# Designing a minibinder along a strand of YadV

A phenylalanine stands out among the leucines and arginines of one β-strand in YadV, a probable fimbrial chaperone from Escherichia coli. The starting minibinder pairs its third strand with this stretch of the target and rests its first helix against the aromatic ring.

Target sequence: DIVISGTRVIYKSDQKSVNVRLENKGNNPLLVQSWLDTGDDNAEPGSITVPFTATPPVSRIDAKRGQTIKLMYTASTSLPKDRESVFWFNVLEVPPKPDAEKVANQSLLQLAFRTRIKLFYRPDGLKGNPSEAPLALKWFWSGSEGKASLRVTNPTPYYVSFSSGDLEASGKRYPIDVKMIAPFSDEVMKVNGLNGKANSAKVHFYAINDFGGAIEGNARL

Starting binder sequence: GLTEAELKAIIRNAFERMAKKHGSAIRVRSTDLIEVGTRIHKGKPEPVPIFLQKLINVKTLVEHSIRIKIYGDDGLEEMLSARFSRWISHQ

The predicted pose of the binder on its target:
């Protein structure tokens, strides 16, 4: 079983490379493939164009051993300098192939595991800091058709990711279908179980910092 | 082939394995039959269904997926018995 050290990667533009540590916590050697994608988790690794390399792209990791993957920005495409860009780092576990006799003569179950984490490319000199970005969000009602929704505006150059959110109104709490919000962008989030605008409503949320830790926030509507 | 109950059990067992490995914050996003392959088993062609289960850890937003390739009905029963130690390479 492969474990990635960390739950996201922050690639600051002043870095020549960033290292990601993989560890095989299992009892068997594994063949591991690593790559980046642009948001389409169904894309074949060989078909994907990104301005990064992941080295080595394939490695064998023995039981209880680790491997460092070096991520390097190649600048093969120009990325915005005024905001973060997002990519996803992938690790696919490919167990050694058993011989054809076993496949022909036995009933078998094969499981292949893939892990995928966000990578944020962060240009130098961005205004503010990423830990303040979730607290700078602006929350508005966006209800229609008798179903309550929130429009959330991110006025910062940083992506904001959430682990959870809920809306409190009239002593009741309603889960919010939280979404990552891109820099300088809006998202609409459904409020589950609520049919329309509520008086004196308060949003409670937990955002995720660079290290995977929680940033608690609140907003009144 | 697979019954609805057997499919639900495969989905549940794959989810439980991931939850045991990665903690209780894992949630299922989707489960799809993405391919039906073929093998020759005892001289006869047999279908080999491939499912893709997509998961997310709601606390960390780490995404996972499991490609589940089933060779025969006994492989299904082995999975249902929670004996997940068997595997093979993709083709």
């Amino acid at each position: 079983d492969i474990v990635i050290s960390g739950t996201r990667v922050i690639y600051k533009s002043d870095q020549k490379s960033v290292n990601v540590r993989l560890e095989n916590k299992g009892n068997n050697p594994l063949l591991v493939q690593s790559w980046l994608d642009t948001g389409d988790d169904n894309a074949e690794p060989g078909s994907i164009t990104v301005p990064f390399t992941a080295t080595p792209p394939v490695s064998r990791i023995d039981a209880k051993r680790g491997q460092t993957i070096k991520l390097m920005y190649t600048a093969s495409t120009s990325l915005p300098k005024d905001r973060e860009s997002v990519f996803w780092f992938n690790v696919l576990e490919v167990p050694p192939k058993p011989d054809a006799e076993k496949v022909a003569n036995q009933s078998l179950l094969q499981l292949a595991f893939r892990t995928r984490i966000k990578l944020f490319y962060r240009p130098d000199g961005l205004k503010g800091n990423p830990s303040e970005a979730p607290l700078a969000l602006k929350w508005f009602w966006s209800g229609s058709e008798g179903k309550a929704s929130l429009r959330v505006t991110n006025p910062t150059p940083y992506y904001v990711s959430f682990s959870s959110g809920d809306l409190e109104a009239s002593g009741k709490r309603y889960p919010i279908d939280v979404k990552m919000i891109a820099p300088f962008s809006d998202e609409v989030m459904k409020v589950n179980g609520l049919n329309g605008k509520a008086n004196s409503a308060k949003v409670h949320f937990y955002a995720i910092n660079d290290f995977g830790g929680a940033i608690e926030g609140n907003a009144r509507l | 082939g697979l019954t609805e109950a057997e499919l639900k059990a495969i989905i549940r067992n794959a989810f439980e394995r991931m939850a045991k490995k990665h903690g209780s914050a894992i949630r299922v996003r989707s489960t799809d039959l993405i391919e039906v392959g073929t093998r020759i088993h005892k001289g006869k062609p047999e279908p080999v269904p491939i499912f893709l289960q997509k998961l997310i850890n709601v606390k960390t937003l780490v995404e996972h997926s499991i490609r589940i390739k089933i060779y025969g009905d006994d492989g299904l029963e082995e999975m249902l018995s929670a004996r997940f130690s068997r595997w093979i390479s993709h083709q």

All structures and changes in binding here come from calculation, not experiment. Each design makes substitutions in the incumbent, the best binder so far, and is compared with it.

## The entry to strand 3 and the surrounding contacts

Q: What do K59L, T60N and L61E do where the binder's loop enters strand 3?

A: Predicted binding is sharply reduced. In the incumbent, T60 lies against target T7 and hydrogen-bonds through its backbone to target R8, L61 meets target I208, and K59 makes only glancing contact. The new design cannot be placed reliably, so its contacts offer no explanation.

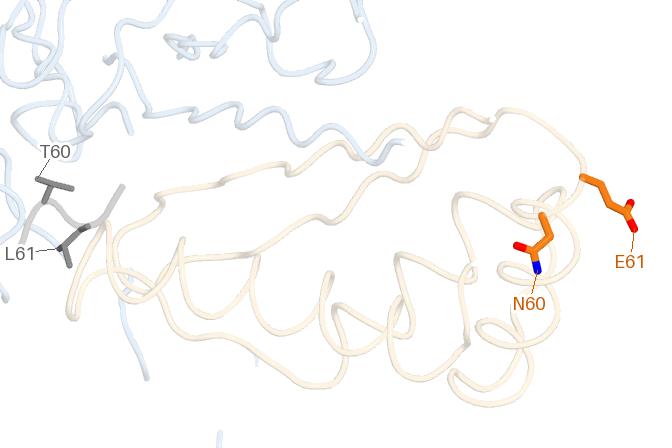
L61E and T60N, with the old binder laid onto the new pose, old side chains gray and new ones orange; target residues, otherwise blue, are too distant to appear. These views use one predicted model apiece and draw its polar contacts as dashes; the text goes by what most predictions agree on, which may be fewer bonds.

Q: How does K59L fare with H64Y and M79K?

A: The calculation strongly disfavors the set. Binder H64, in strand 3, originally hydrogen-bonds to target T115, while M79 in helix 2 has no lasting contact. No dependable complex emerges, and the blame cannot be divided.

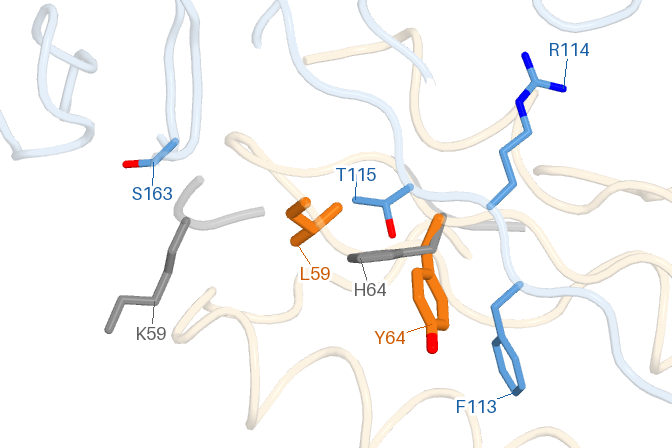
H64Y and K59L with target F113, R114, T115 and S163.

Q: What if K21E, in helix 1, accompanies K59L and T60N?

A: Predicted binding falls steeply. Binder K21 forms salt bridges with target D1 and E93, so a glutamate could turn attraction into repulsion. With no trustworthy pose, that remains an inference.

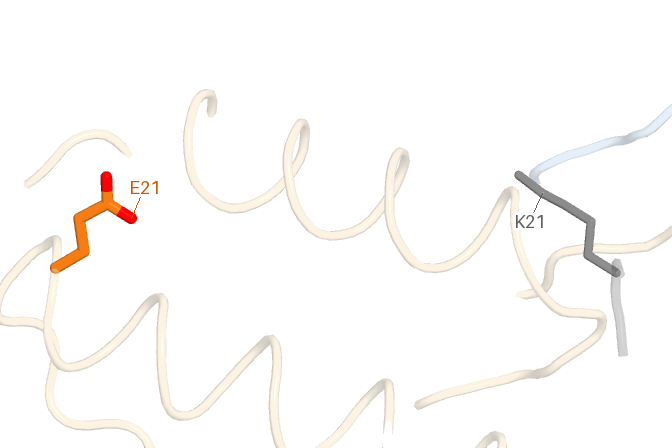
K21E, with the old binder overlaid on the new pose and no target residue near enough to draw.

Q: What comes of T60S, V62I and I88L?

A: Predicted binding is greatly reduced. Binder V62 fits against target T7 and I117, beside T60, whereas I88 in helix 2 has no regular partner. Isoleucine might crowd the valine's site, but the new placement is too uncertain to tell.

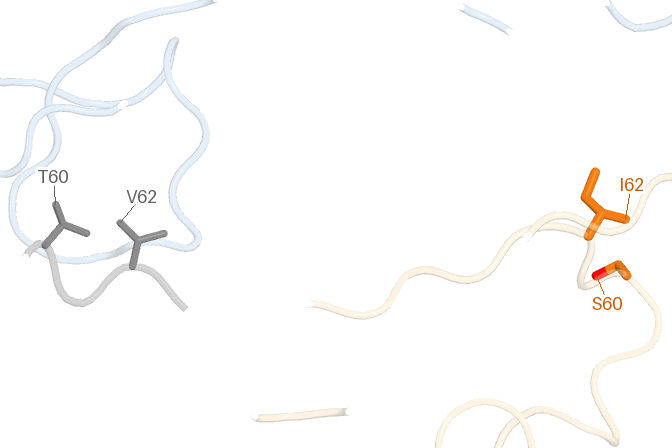
V62I and T60S, with the old binder superimposed on the new pose and no target residue in range.

Q: And R39L, E63H and S89Q?

A: These are heavily disfavored, leaving the starting design as incumbent. Binder R39, in strand 1, hydrogen-bonds to the backbone of target V103 and Q106, and binder E63 forms a salt bridge with target R116. S89 in helix 2 has no stable contact. Leucine cannot donate those bonds and histidine lacks the negative charge, which may be why no credible pose results.

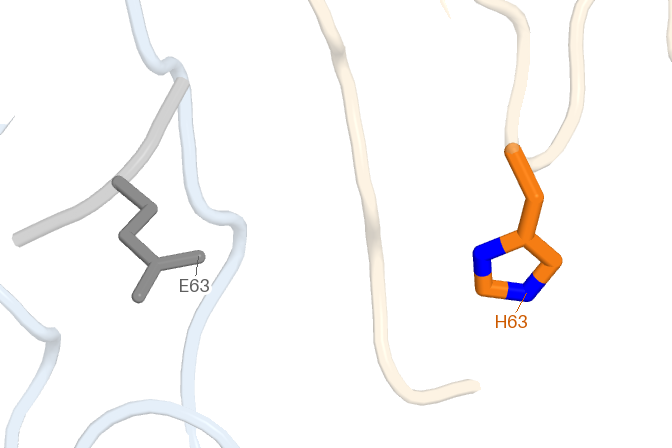
E63H, with the old binder laid onto the new pose and no target residue close enough to show.

Q: What happens when T60N, L61E and H64Y come together?

A: Predicted binding is improved, and this design becomes the incumbent. Binder E61 still touches target I208, but adds salt bridges to target R8 and K118 and a hydrogen bond to target S161. A carboxylate plausibly suits this basic patch better than leucine. N60 keeps the threonine's contacts, and Y64 leans on target T115 without the histidine's hydrogen bond.

The binder also shifts: helix 1 leaves target F113, and helix 2 reaches target L109 and L111. Each substitution has already appeared in a disfavored set containing K59L, so context evidently matters.

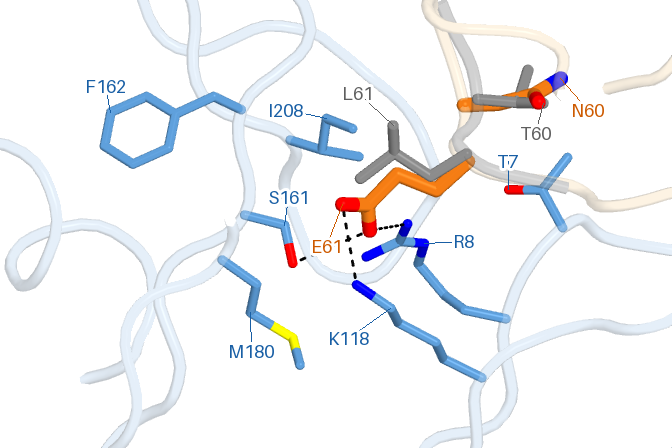
L61E and T60N with target T7, R8, K118, S161 and I208.

## Helix 2 and the far end of strand 3

Q: How does this incumbent respond to T31I, K59L and M79K?

A: Predicted binding drops a long way. Binder M79 now sits against target L109 and L111, where a charged lysine would probably be unwelcome. T31 in strand 1 and K59 make little or no contact. The substituted binder has no reliable pose to inspect.

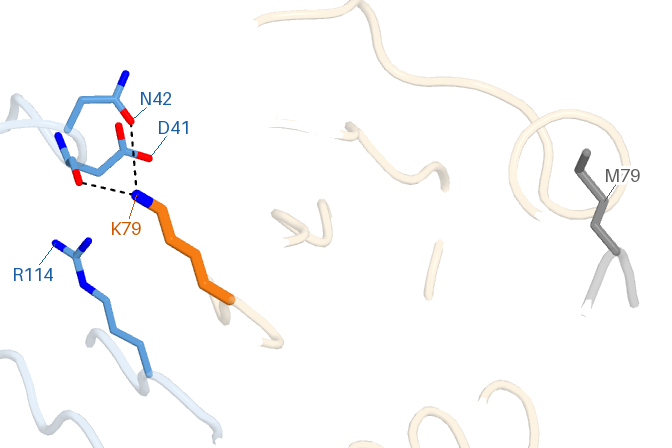
M79K, with the old binder overlaid on the new pose, and target D41, N42 and R114.

Q: What about K59L and M79K with the loop substitution D73F?

A: This design is also strongly disfavored. Binder F73 gains contact with target S107, and L59 stays peripheral, but K79 loses the methionine's hold on the target leucines. Binder L76 leaves target L109 as helix 1 moves onto it. This suggests that helix 2 needs a nonpolar face, although M79K is never tested alone.

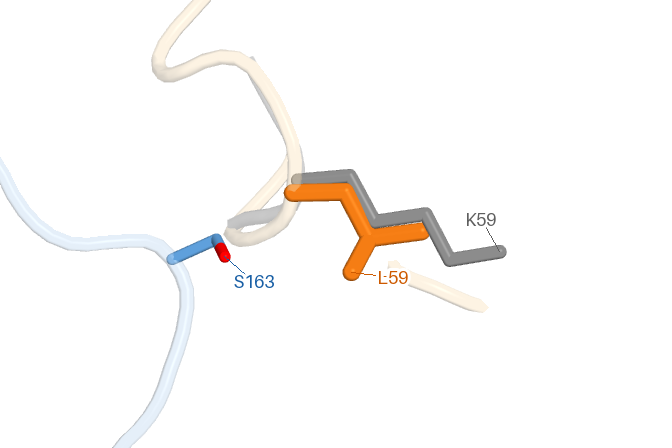
K59L beside target S163.

Q: What follows from I66W, I68M and K69Q in strand 3?

A: The calculation favors them, and all three pass into the new incumbent. Binder W66 keeps contact with target F113 but not L111, M68 only brushes target L109 to L111, and Q69 loses the backbone pairing with target Q110. Elsewhere, binder H41 and D74 gain hydrogen bonds to target A104 and S107, respectively. Aromatic packing by the tryptophan may help, but these mixed changes do not clearly explain the gain.

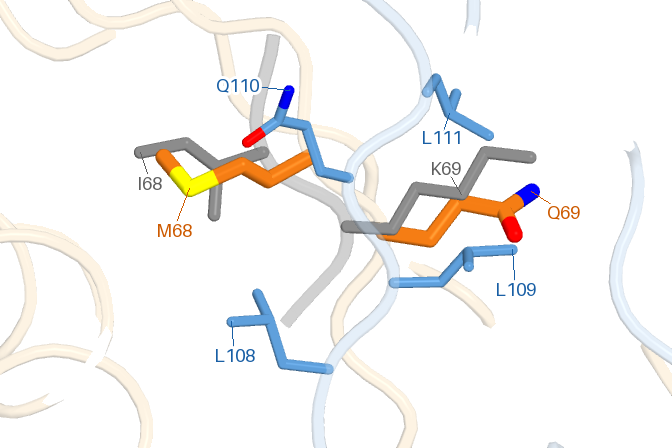
K69Q and I68M with target L108, L109, Q110 and L111.

Q: What is the effect of V58H, R67I and Q91L?

A: Predicted binding is essentially unchanged, and the incumbent stays. Binder position 67 pairs with target A112 through its backbone, which isoleucine does as arginine did. Loop positions 58 and 91 hardly reach the target before or after, which may explain the tolerance.

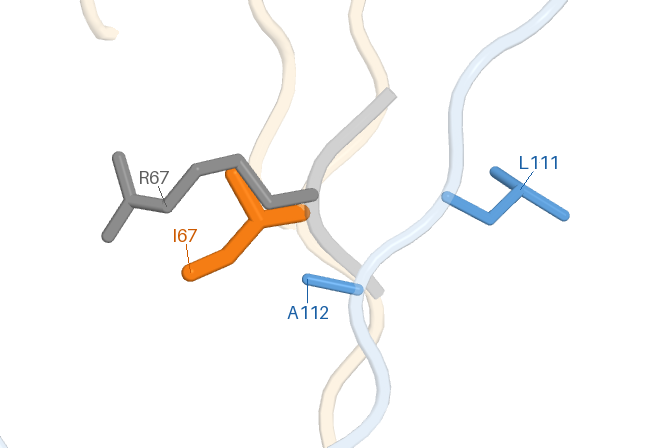
R67I with target L111 and A112.

## Strand 3 and the flanking strands

Q: Where do H41I, E61Q and M79F lead?

A: To much weaker predicted binding. In the binder, I41 cannot reproduce the histidine's hydrogen bond to target A104, Q61 has no charge to offer target R8 and K118, and F79 puts a rigid ring where methionine meets target S107 and L108. Any of these could matter, as the new arrangement is unresolved.

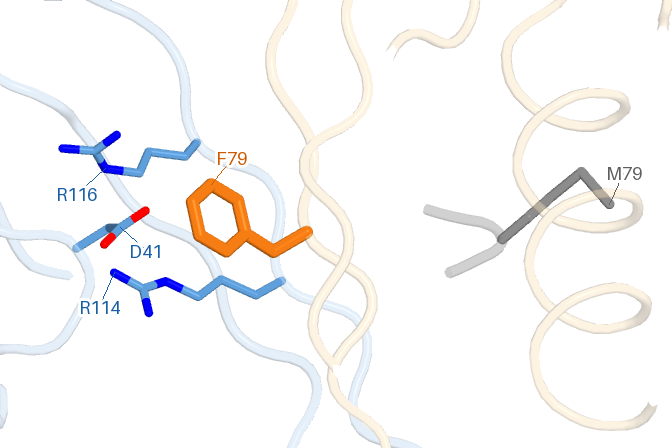
M79F, with the old binder superimposed on the new pose, and target D41, R114 and R116.

Q: How do Q53L, K59L and Q69K compare with the incumbent?

A: Predicted binding is slightly improved, and all three are carried forward. Restoring binder K69 brings back backbone pairing and packing with target Q110, a plausible source of the small gain, though binder H41 loses its bond to target A104. L53 in strand 2 makes no persistent contact, and L59 merely grazes the target. K59L is thus tolerable here, despite its presence in several disfavored designs.

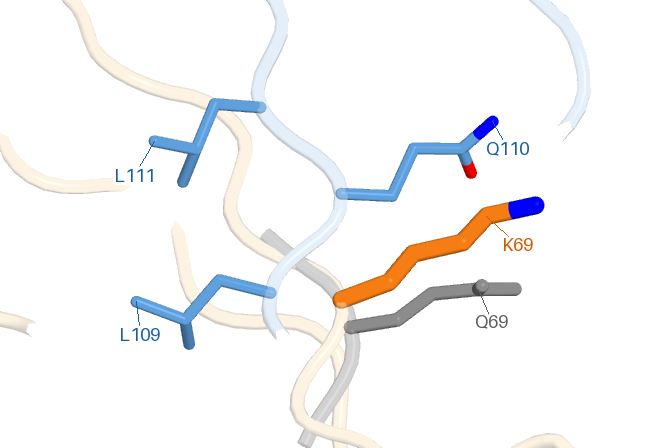
Q69K with target L109, Q110 and L111.

Q: What do H41Q, E61Q and S65F change?

A: They reduce predicted binding severely. In the incumbent, H41 touches target N105, S65 pairs with the backbone of target R114, and E61 bridges target R8 and K118. Once again a set containing E61Q yields no dependable complex, which casts suspicion on glutamine without isolating it.

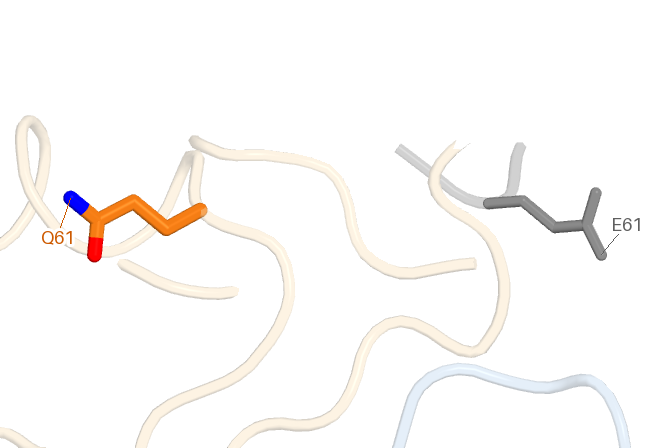
E61Q, with the old binder laid onto the new pose and no target residue within drawing distance.

Q: Suppose the substitutions are V58S, E63W and Y64S?

A: The design is disfavored by a wide margin. Binder W63 keeps the backbone pairing and spreads over target D41, R114 and R116, but gives up the salt bridge to R116. Binder S64 touches target F113 instead of T115, and S58 remains marginal. The salt bridge from binder K54 to target D41 also disappears. Added bulk seems a poor exchange for charge pairing on this polar surface.

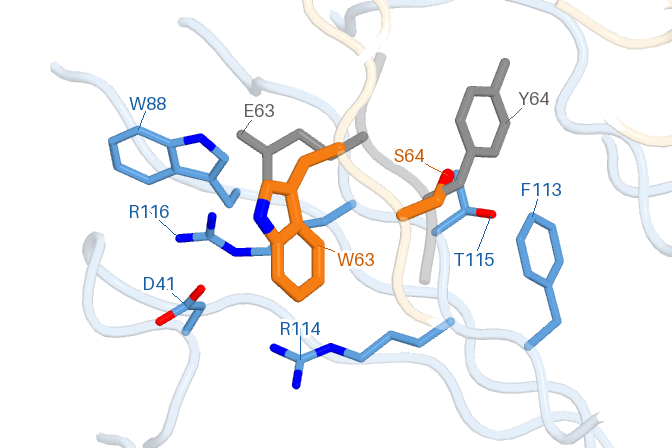
E63W and Y64S with target D41, F113, R114, T115 and R116.

Q: What results from I40F, E61T and R83W?

A: Predicted binding stays about level, so the incumbent is retained. Binder T61 hydrogen-bonds to target R8 and K118 in place of the salt bridges, so a charge is not indispensable there. Binder W83 keeps contact with target L111 but loses target F113 and the salt bridge to D1, which binder R86 takes over. F40 in strand 1 only skims the target. The replacement bonds may offset the losses.

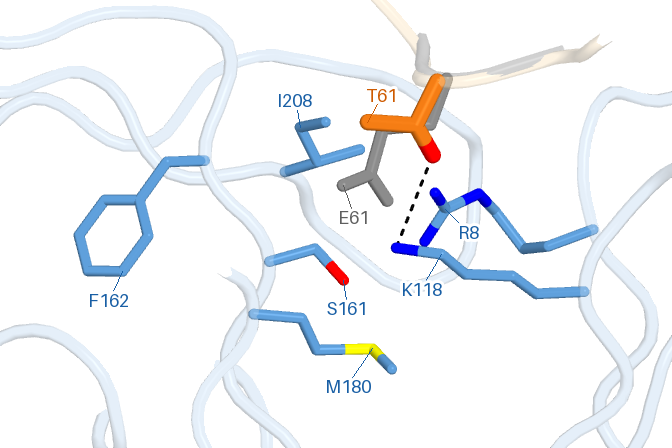
E61T with target R8, K118, S161 and I208.

## The interface as a whole

The best design carries Q53L, K59L, T60N, L61E, H64Y, I66W and I68M, with position 69 back to lysine. Its predicted binding is greatly improved over the start, and its interface is modelled with confidence.

Final binder sequence: GLTEAELKAIIRNAFERMAKKHGSAIRVRSTDLIEVGTRIHKGKPEPVPIFLLKLINVLNEVEYSWRMKIYGDDGLEEMLSARFSRWISHQ

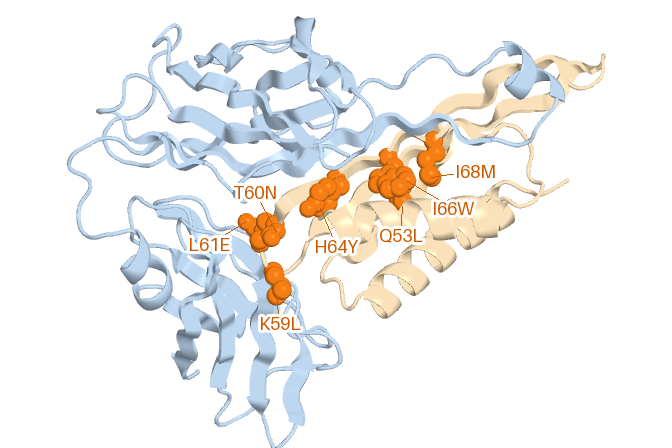
The final complex, with the target pale blue, the binder pale orange and side chains that differ from the start as orange spheres.

The predictions favor a binder strand whose positions 63, 65, 67, 69 and 71 pair through the backbone with target R116, R114, A112, Q110 and L108. Large nonpolar side chains lie alongside: binder W66, M68 and I70, helped by L76, M79 and L80 of helix 2, together cover target F113, L111 and L109.

Around this core they favor polar partners. Binder position 61 suits a hydrogen-bond acceptor for target R8 and K118, with glutamate retained and threonine tolerated in one combination. Binder E63 matches target R116, binder K54 matches target D41, and binder R39 reaches the target backbone at V103 and Q106.

The calculations argue against lysine at binder position 79, glutamine at 61, and histidine or tryptophan at 63, though each warning rests on substitutions made in groups.